Nanobody variants against the Arabidopsis protein At4g08455

A phenylalanine, with a methionine and a glutamine about a helical turn to either side, marks a mostly helical site on the target, the BTB/POZ domain-containing protein At4g08455 of Arabidopsis thaliana.

Target: MRCISCREEYLPRNAGTCKECYVEAGETEEELKREIDDLKAKVAFLRLSSSLDHGTSSTSRSFTDVVLIASEDNAGSPPIPAHKSVLVSRSPVFKAMLENEMEESLSGTIKISDVSYDALRTFVYYLYTAEACLDEQMACDLLVMSEKYQVKHLKSYCERFLVTKLSPDNSLMTYAFAHQHNAKHVLDAALSQIVENMDKLTKREEYMELVEKDPRLIVEIYEAYLSKQVNTAAGGTSTSKTS

Starting binder, a nanobody of 125 residues: EVQLVESGGGLVQPGGSLRLSCAASRFTFSKHAMYWVRQAPGKGLEWVSEISEDGRYTKYPDSVKGRFTISRDNAKNTLYLQMNSLRPEDTAVYYCAAGSYHPFPSGTKQHWRERGQGTLVTVSS

All structures and effects on binding described here are computed, and none is measured in a laboratory. Residues are numbered sequentially along each chain, without an antibody scheme. Each step mutates the best design so far, called the reference, and is compared with it.

Does P103H, in CDR3, weaken or strengthen the binder's grip?

Prediction: It weakens it. Neither the starting design nor this variant can be placed reliably on the target, so no contact explains the difference. The start remains the reference.

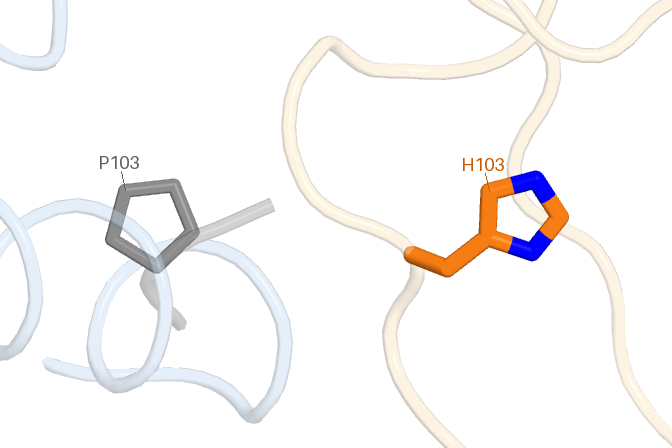
Close-up of P103H, with the old side chain gray, the new one orange and target residues, wherever drawn, blue. Each close-up shows one of several predicted models, with close polar atoms joined by dashes; the text goes by what most predictions agree on, which may be fewer bonds.

Does E53Q/H102R favor or disfavor binding?

Prediction: It strongly favors binding, and this variant becomes the reference. The binder now has a well-defined pose. Its Gln53, in CDR2, rests against target Asp214 and hydrogen-bonds to it, while Arg102, in CDR3, only grazes target Gln137 and Met173. Replacing glutamate with a neutral amide plausibly removes repulsion from the aspartate, but neither mutation can be credited alone.

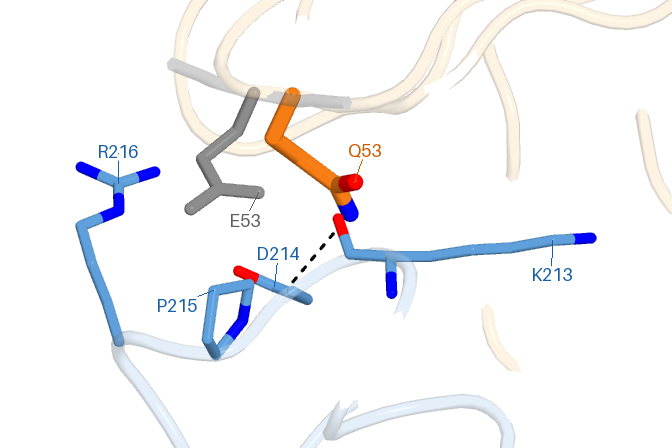
E53Q with target Lys213, Asp214, Pro215 and Arg216.

True or false: relative to the reference, Y101N/W112R in CDR3 would favor binding?

Prediction: False; it would greatly disfavor binding. In the reference, binder Tyr101 lies among target Met173, Ala176, Phe177, Leu210 and Leu217, and hydrogen-bonds to Asp214 and, through its backbone, to Gln180. Binder Trp112 has no lasting contact. The variant has no dependable pose, probably because a small, polar asparagine suits that greasy pocket poorly.

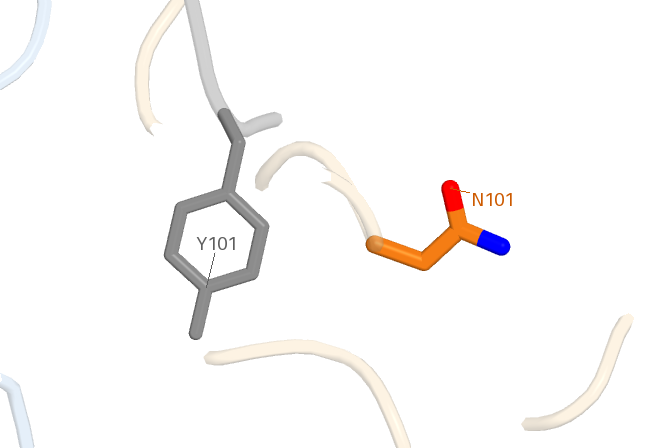
Close-up of Y101N.

Is R102H/P103A bad news for binding?

Prediction: Yes, very bad news. Binder Pro103 had nestled against target Cys140, Thr174 and Phe177, whereas Arg102 made only glancing contact. The binder's placement is now uncertain. Losing proline's ring may cost both packing and loop rigidity, though the return to histidine could also matter.

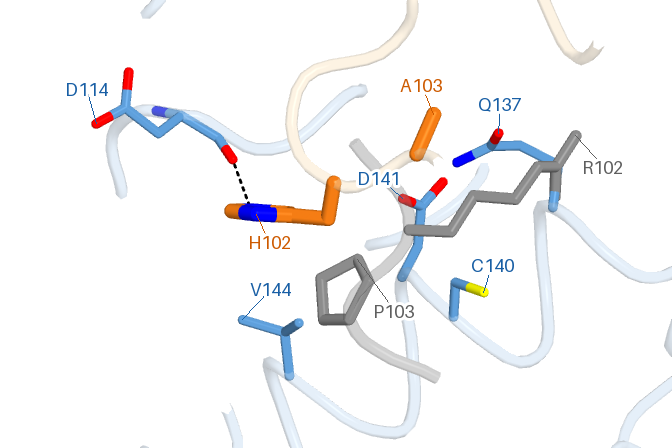
R102H/P103A with target Gln137, Cys140, Asp141 and Val144.

Does Y101N/R113N damage the interface?

Prediction: Yes, binding likely suffers badly. The mutations remove the pocket-filling tyrosine and the salt bridge from binder Arg113, in CDR3, to target Asp141, and no reliable pose remains. A second loss involving Y101N adds to the suspicion against asparagine there, without isolating it.

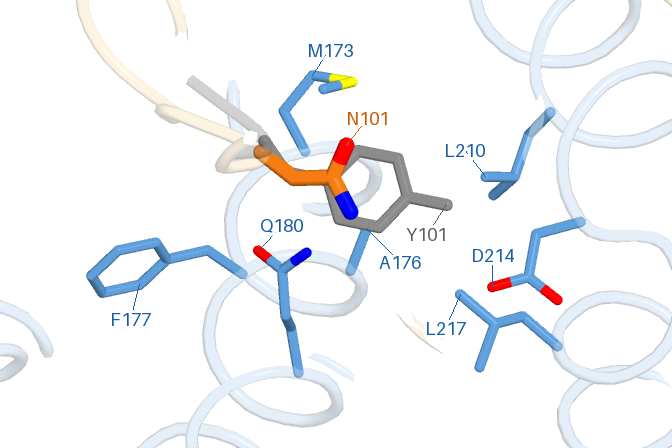
Y101N with target Met173, Phe177, Gln180 and Asp214.

Does H32F/R102H weaken or strengthen the grip?

Prediction: It weakens it greatly. Binder His32, in CDR1, had touched target Gln180 and made a hydrogen bond to it, which a phenylalanine side chain cannot do. The variant has no settled pose. That is true of every design so far with His102, however, so either mutation could be responsible.

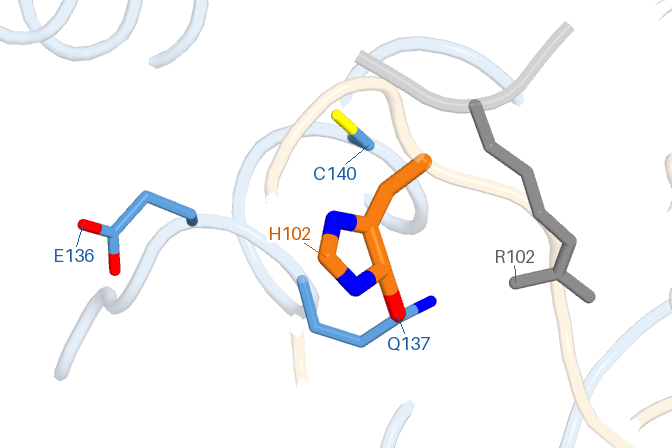
R102H with target Glu136, Gln137 and Cys140.

Does H32Q/W112Y favor or disfavor binding?

Prediction: It strongly disfavors binding. Binder Gln32 only brushes target Gln180, and Tyr112, like the tryptophan before it, has no stable partner. The pose shifts, and binder Lys31 loses its hydrogen bonds to target His179 and Gln180. New contacts, from binder Gln53 to target Lys213 and from binder Arg113 to target Gln180 and His181, do not appear to compensate. Histidine may help seat CDR1 against this helix.

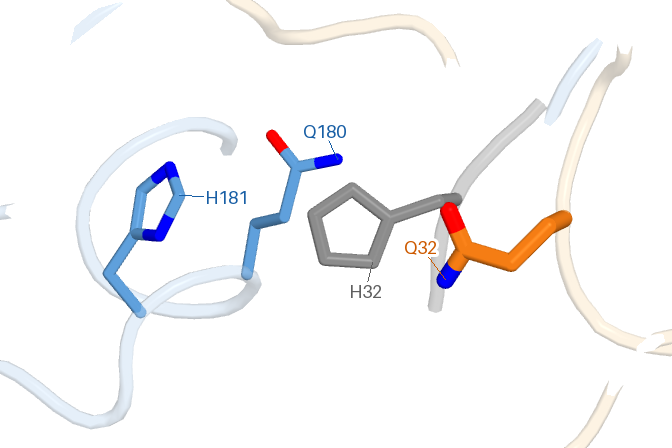
H32Q with target Gln180 and His181.

True or false: W112F/E114Y, in CDR3, would favor binding?

Prediction: True, slightly, and both mutations enter the reference. Binder position 112 still makes no persistent contact. Binder Glu114 had a backbone hydrogen bond to target Asp114, and the tyrosine leans against that residue instead. Binder Ser100 also gains a hydrogen bond to target Gln180. Removing a negative charge near an aspartate may help, although the two mutations are not tested separately.

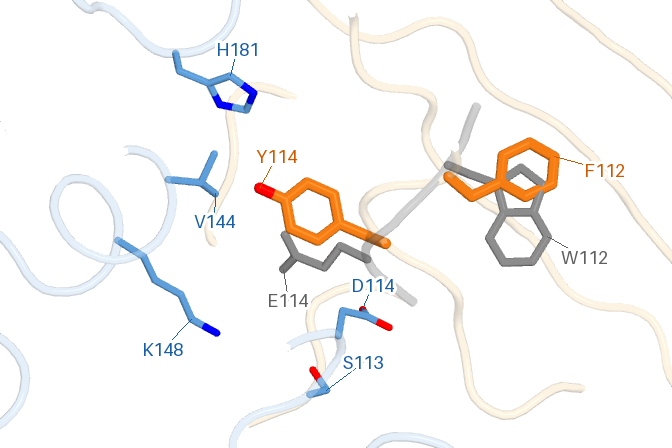
W112F/E114Y with target Asp114, Val144, Lys148 and His181.

Is R113G bad news for binding?

Prediction: No, neither good nor bad, so the reference stands. Binder Arg113 had paired with target Asp141 and touched Val144, while glycine merely skims target Asp114. The binder's Ser100 hydrogen bond also goes. However, its Arg102 takes over the salt bridge, and its Glu1 and Gln3 reach target Met102 and Lys148, which may offset the losses.

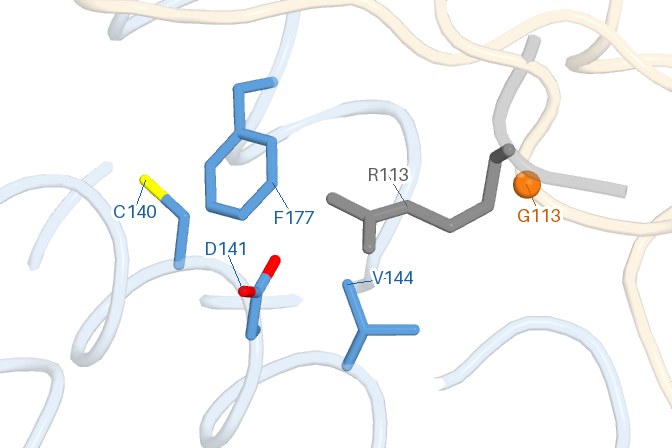
R113G with target Cys140, Asp141, Val144 and Phe177.

Does F104H, in CDR3, damage the interface?

Prediction: Yes, binding likely suffers severely. Binder Phe104 had lain against target Glu136, Cys140, Leu162 and Lys165, and with histidine the pose becomes unreliable. This single mutation suggests that the patch needs a hydrophobic ring, for which a smaller, more polar one is a poor substitute.

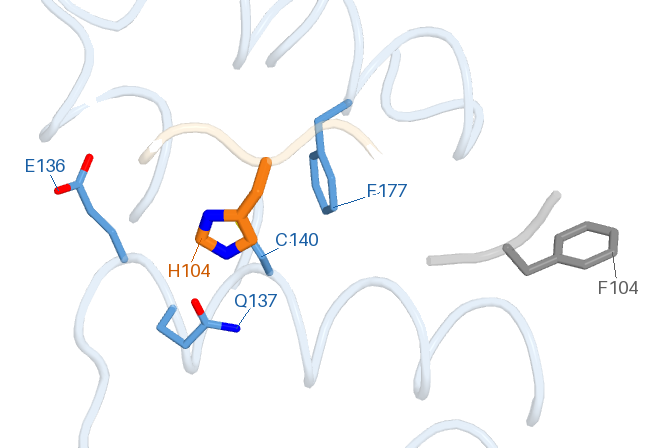
F104H with target Glu136, Gln137, Cys140 and Phe177.

Does R113T weaken or strengthen the grip?

Prediction: It strengthens it slightly, and the mutation joins the reference. Binder Thr113 sits against target His181, giving up arginine's contacts with Asp141 and Val144. Binder Arg102 again takes over the salt bridge and also touches target Cys140. The backbone of binder Phe104 gains a hydrogen bond to target Gln137, while binder Ser100 loses its bond to Gln180. The added contacts may explain why threonine helps where glycine does not.

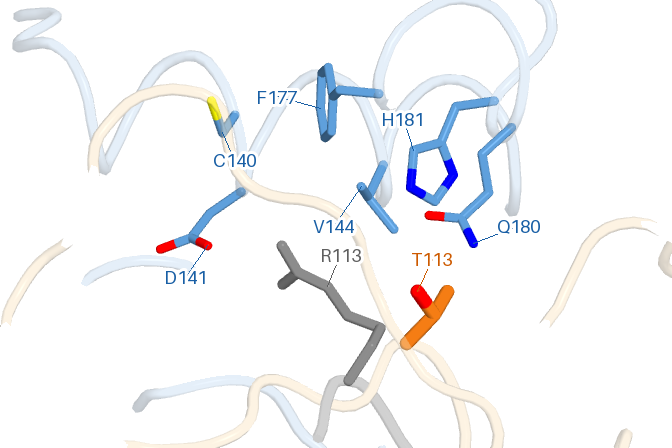
R113T with target Asp141, Val144, Gln180 and His181.

Does H32Y/P103Y favor or disfavor binding?

Prediction: It strongly disfavors binding. The binder adopts a different pose, in which Tyr32 lacks histidine's contact with target Gln180. Binder Tyr103 leaves target Cys140 and Thr174 and occupies the pocket that held Tyr101, even copying its hydrogen bonds. Filling that pocket seems insufficient when the loop is out of register.

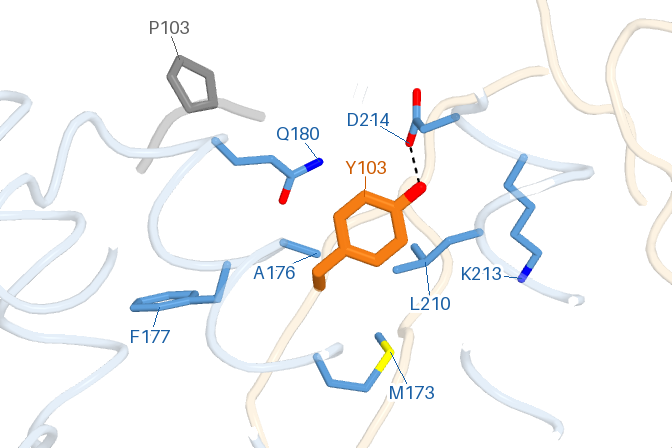
P103Y with target Met173, Phe177, Gln180 and Asp214.

True or false: P103Q would favor binding?

Prediction: False; it would greatly disfavor binding. Proline's fit against target Cys140, Thr174 and Phe177 gives way to contact with Met173 alone, and neighboring binder Phe104 loses target Gln137, Leu162 and Lys165. Like charges also approach: binder Arg26 nears target Lys148, and binder Glu50 nears target Glu209. Proline probably both fills its niche and shapes the loop.

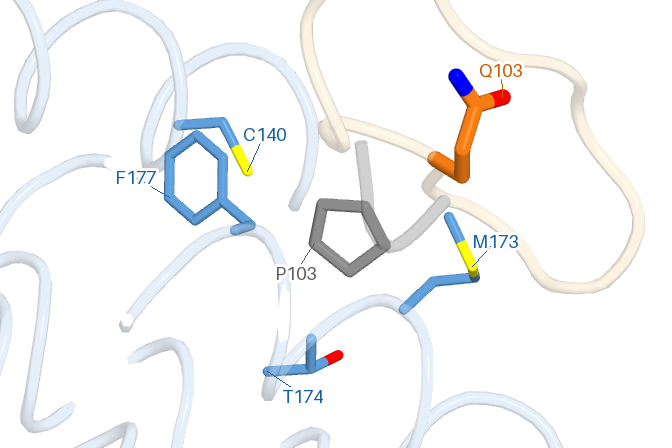
P103Q with target Cys140, Met173, Thr174 and Phe177.

Is Y101V bad news for binding?

Prediction: No, neither good nor bad, and the reference keeps tyrosine. Binder Val101 retains contact with target Ala176, Phe177 and Gln180, including the backbone hydrogen bond, but no longer reaches Met173, Leu210, Asp214 or Leu217. Elsewhere in the binder, Arg102 and Pro103 gain contacts, while Gln53, Phe104 and Thr113 lose some. Nonpolar packing and the backbone bond may therefore matter more here than tyrosine's length or hydroxyl.

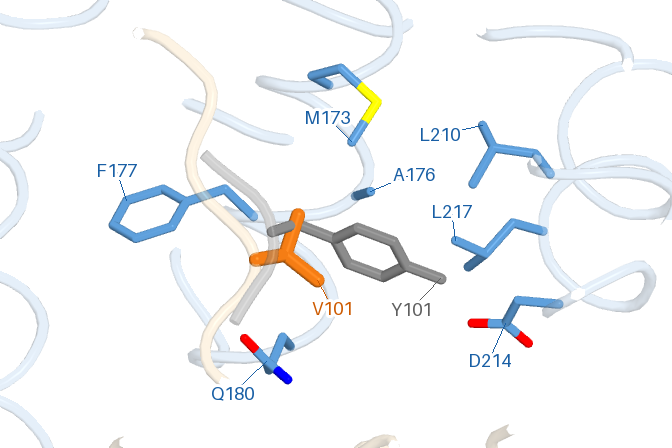
Y101V with target Ala176, Phe177, Gln180 and Asp214.

Which design ranks best overall?

It is the one carrying E53Q/H102R/W112F/R113T/E114Y, which has a confidently modelled interface and is predicted to bind far better than the start.

Its sequence: EVQLVESGGGLVQPGGSLRLSCAASRFTFSKHAMYWVRQAPGKGLEWVSEISQDGRYTKYPDSVKGRFTISRDNAKNTLYLQMNSLRPEDTAVYYCAAGSYRPFPSGTKQHFTYRGQGTLVTVSS

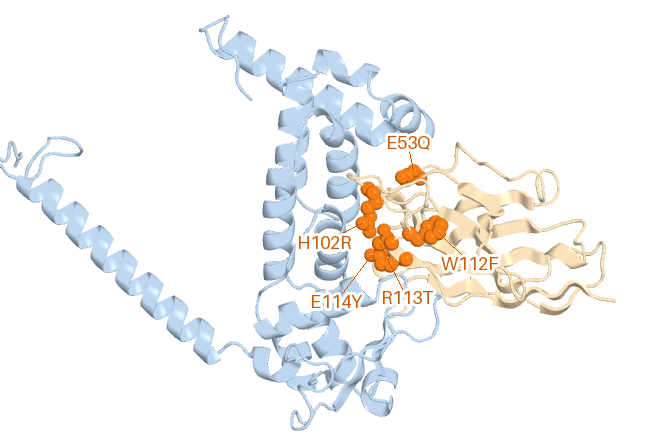
The final complex, with the target pale blue, the binder pale orange and side chains that differ from the start as orange spheres.

What does this target want from a binder?

The predictions favor a hydrophobic stretch of CDR3 spread around target Phe177 and Cys140: tyrosine or valine at binder position 101, proline at 103 and phenylalanine at 104. Polar contacts surround it. Binder Lys31 and His32, with the backbones of Gly99 and Tyr101, hold target Gln180, and neutral binder Gln53 meets target Asp214. Salt bridges join binder Arg102 to target Asp141, binder Glu50 to target Lys213, and binder Arg115 to target Asp73 and Asp114, though the Glu50 and Arg115 pairings are untested by mutation. Threonine at binder position 113 and the Phe112/Tyr114 pair bring small predicted gains.

The predictions disfavor histidine or glutamine at binder position 103 and histidine at 104. On the less certain evidence of paired mutations, they also argue against alanine or tyrosine at 103, asparagine at 101, histidine at 102, glutamate at 53 and replacing His32.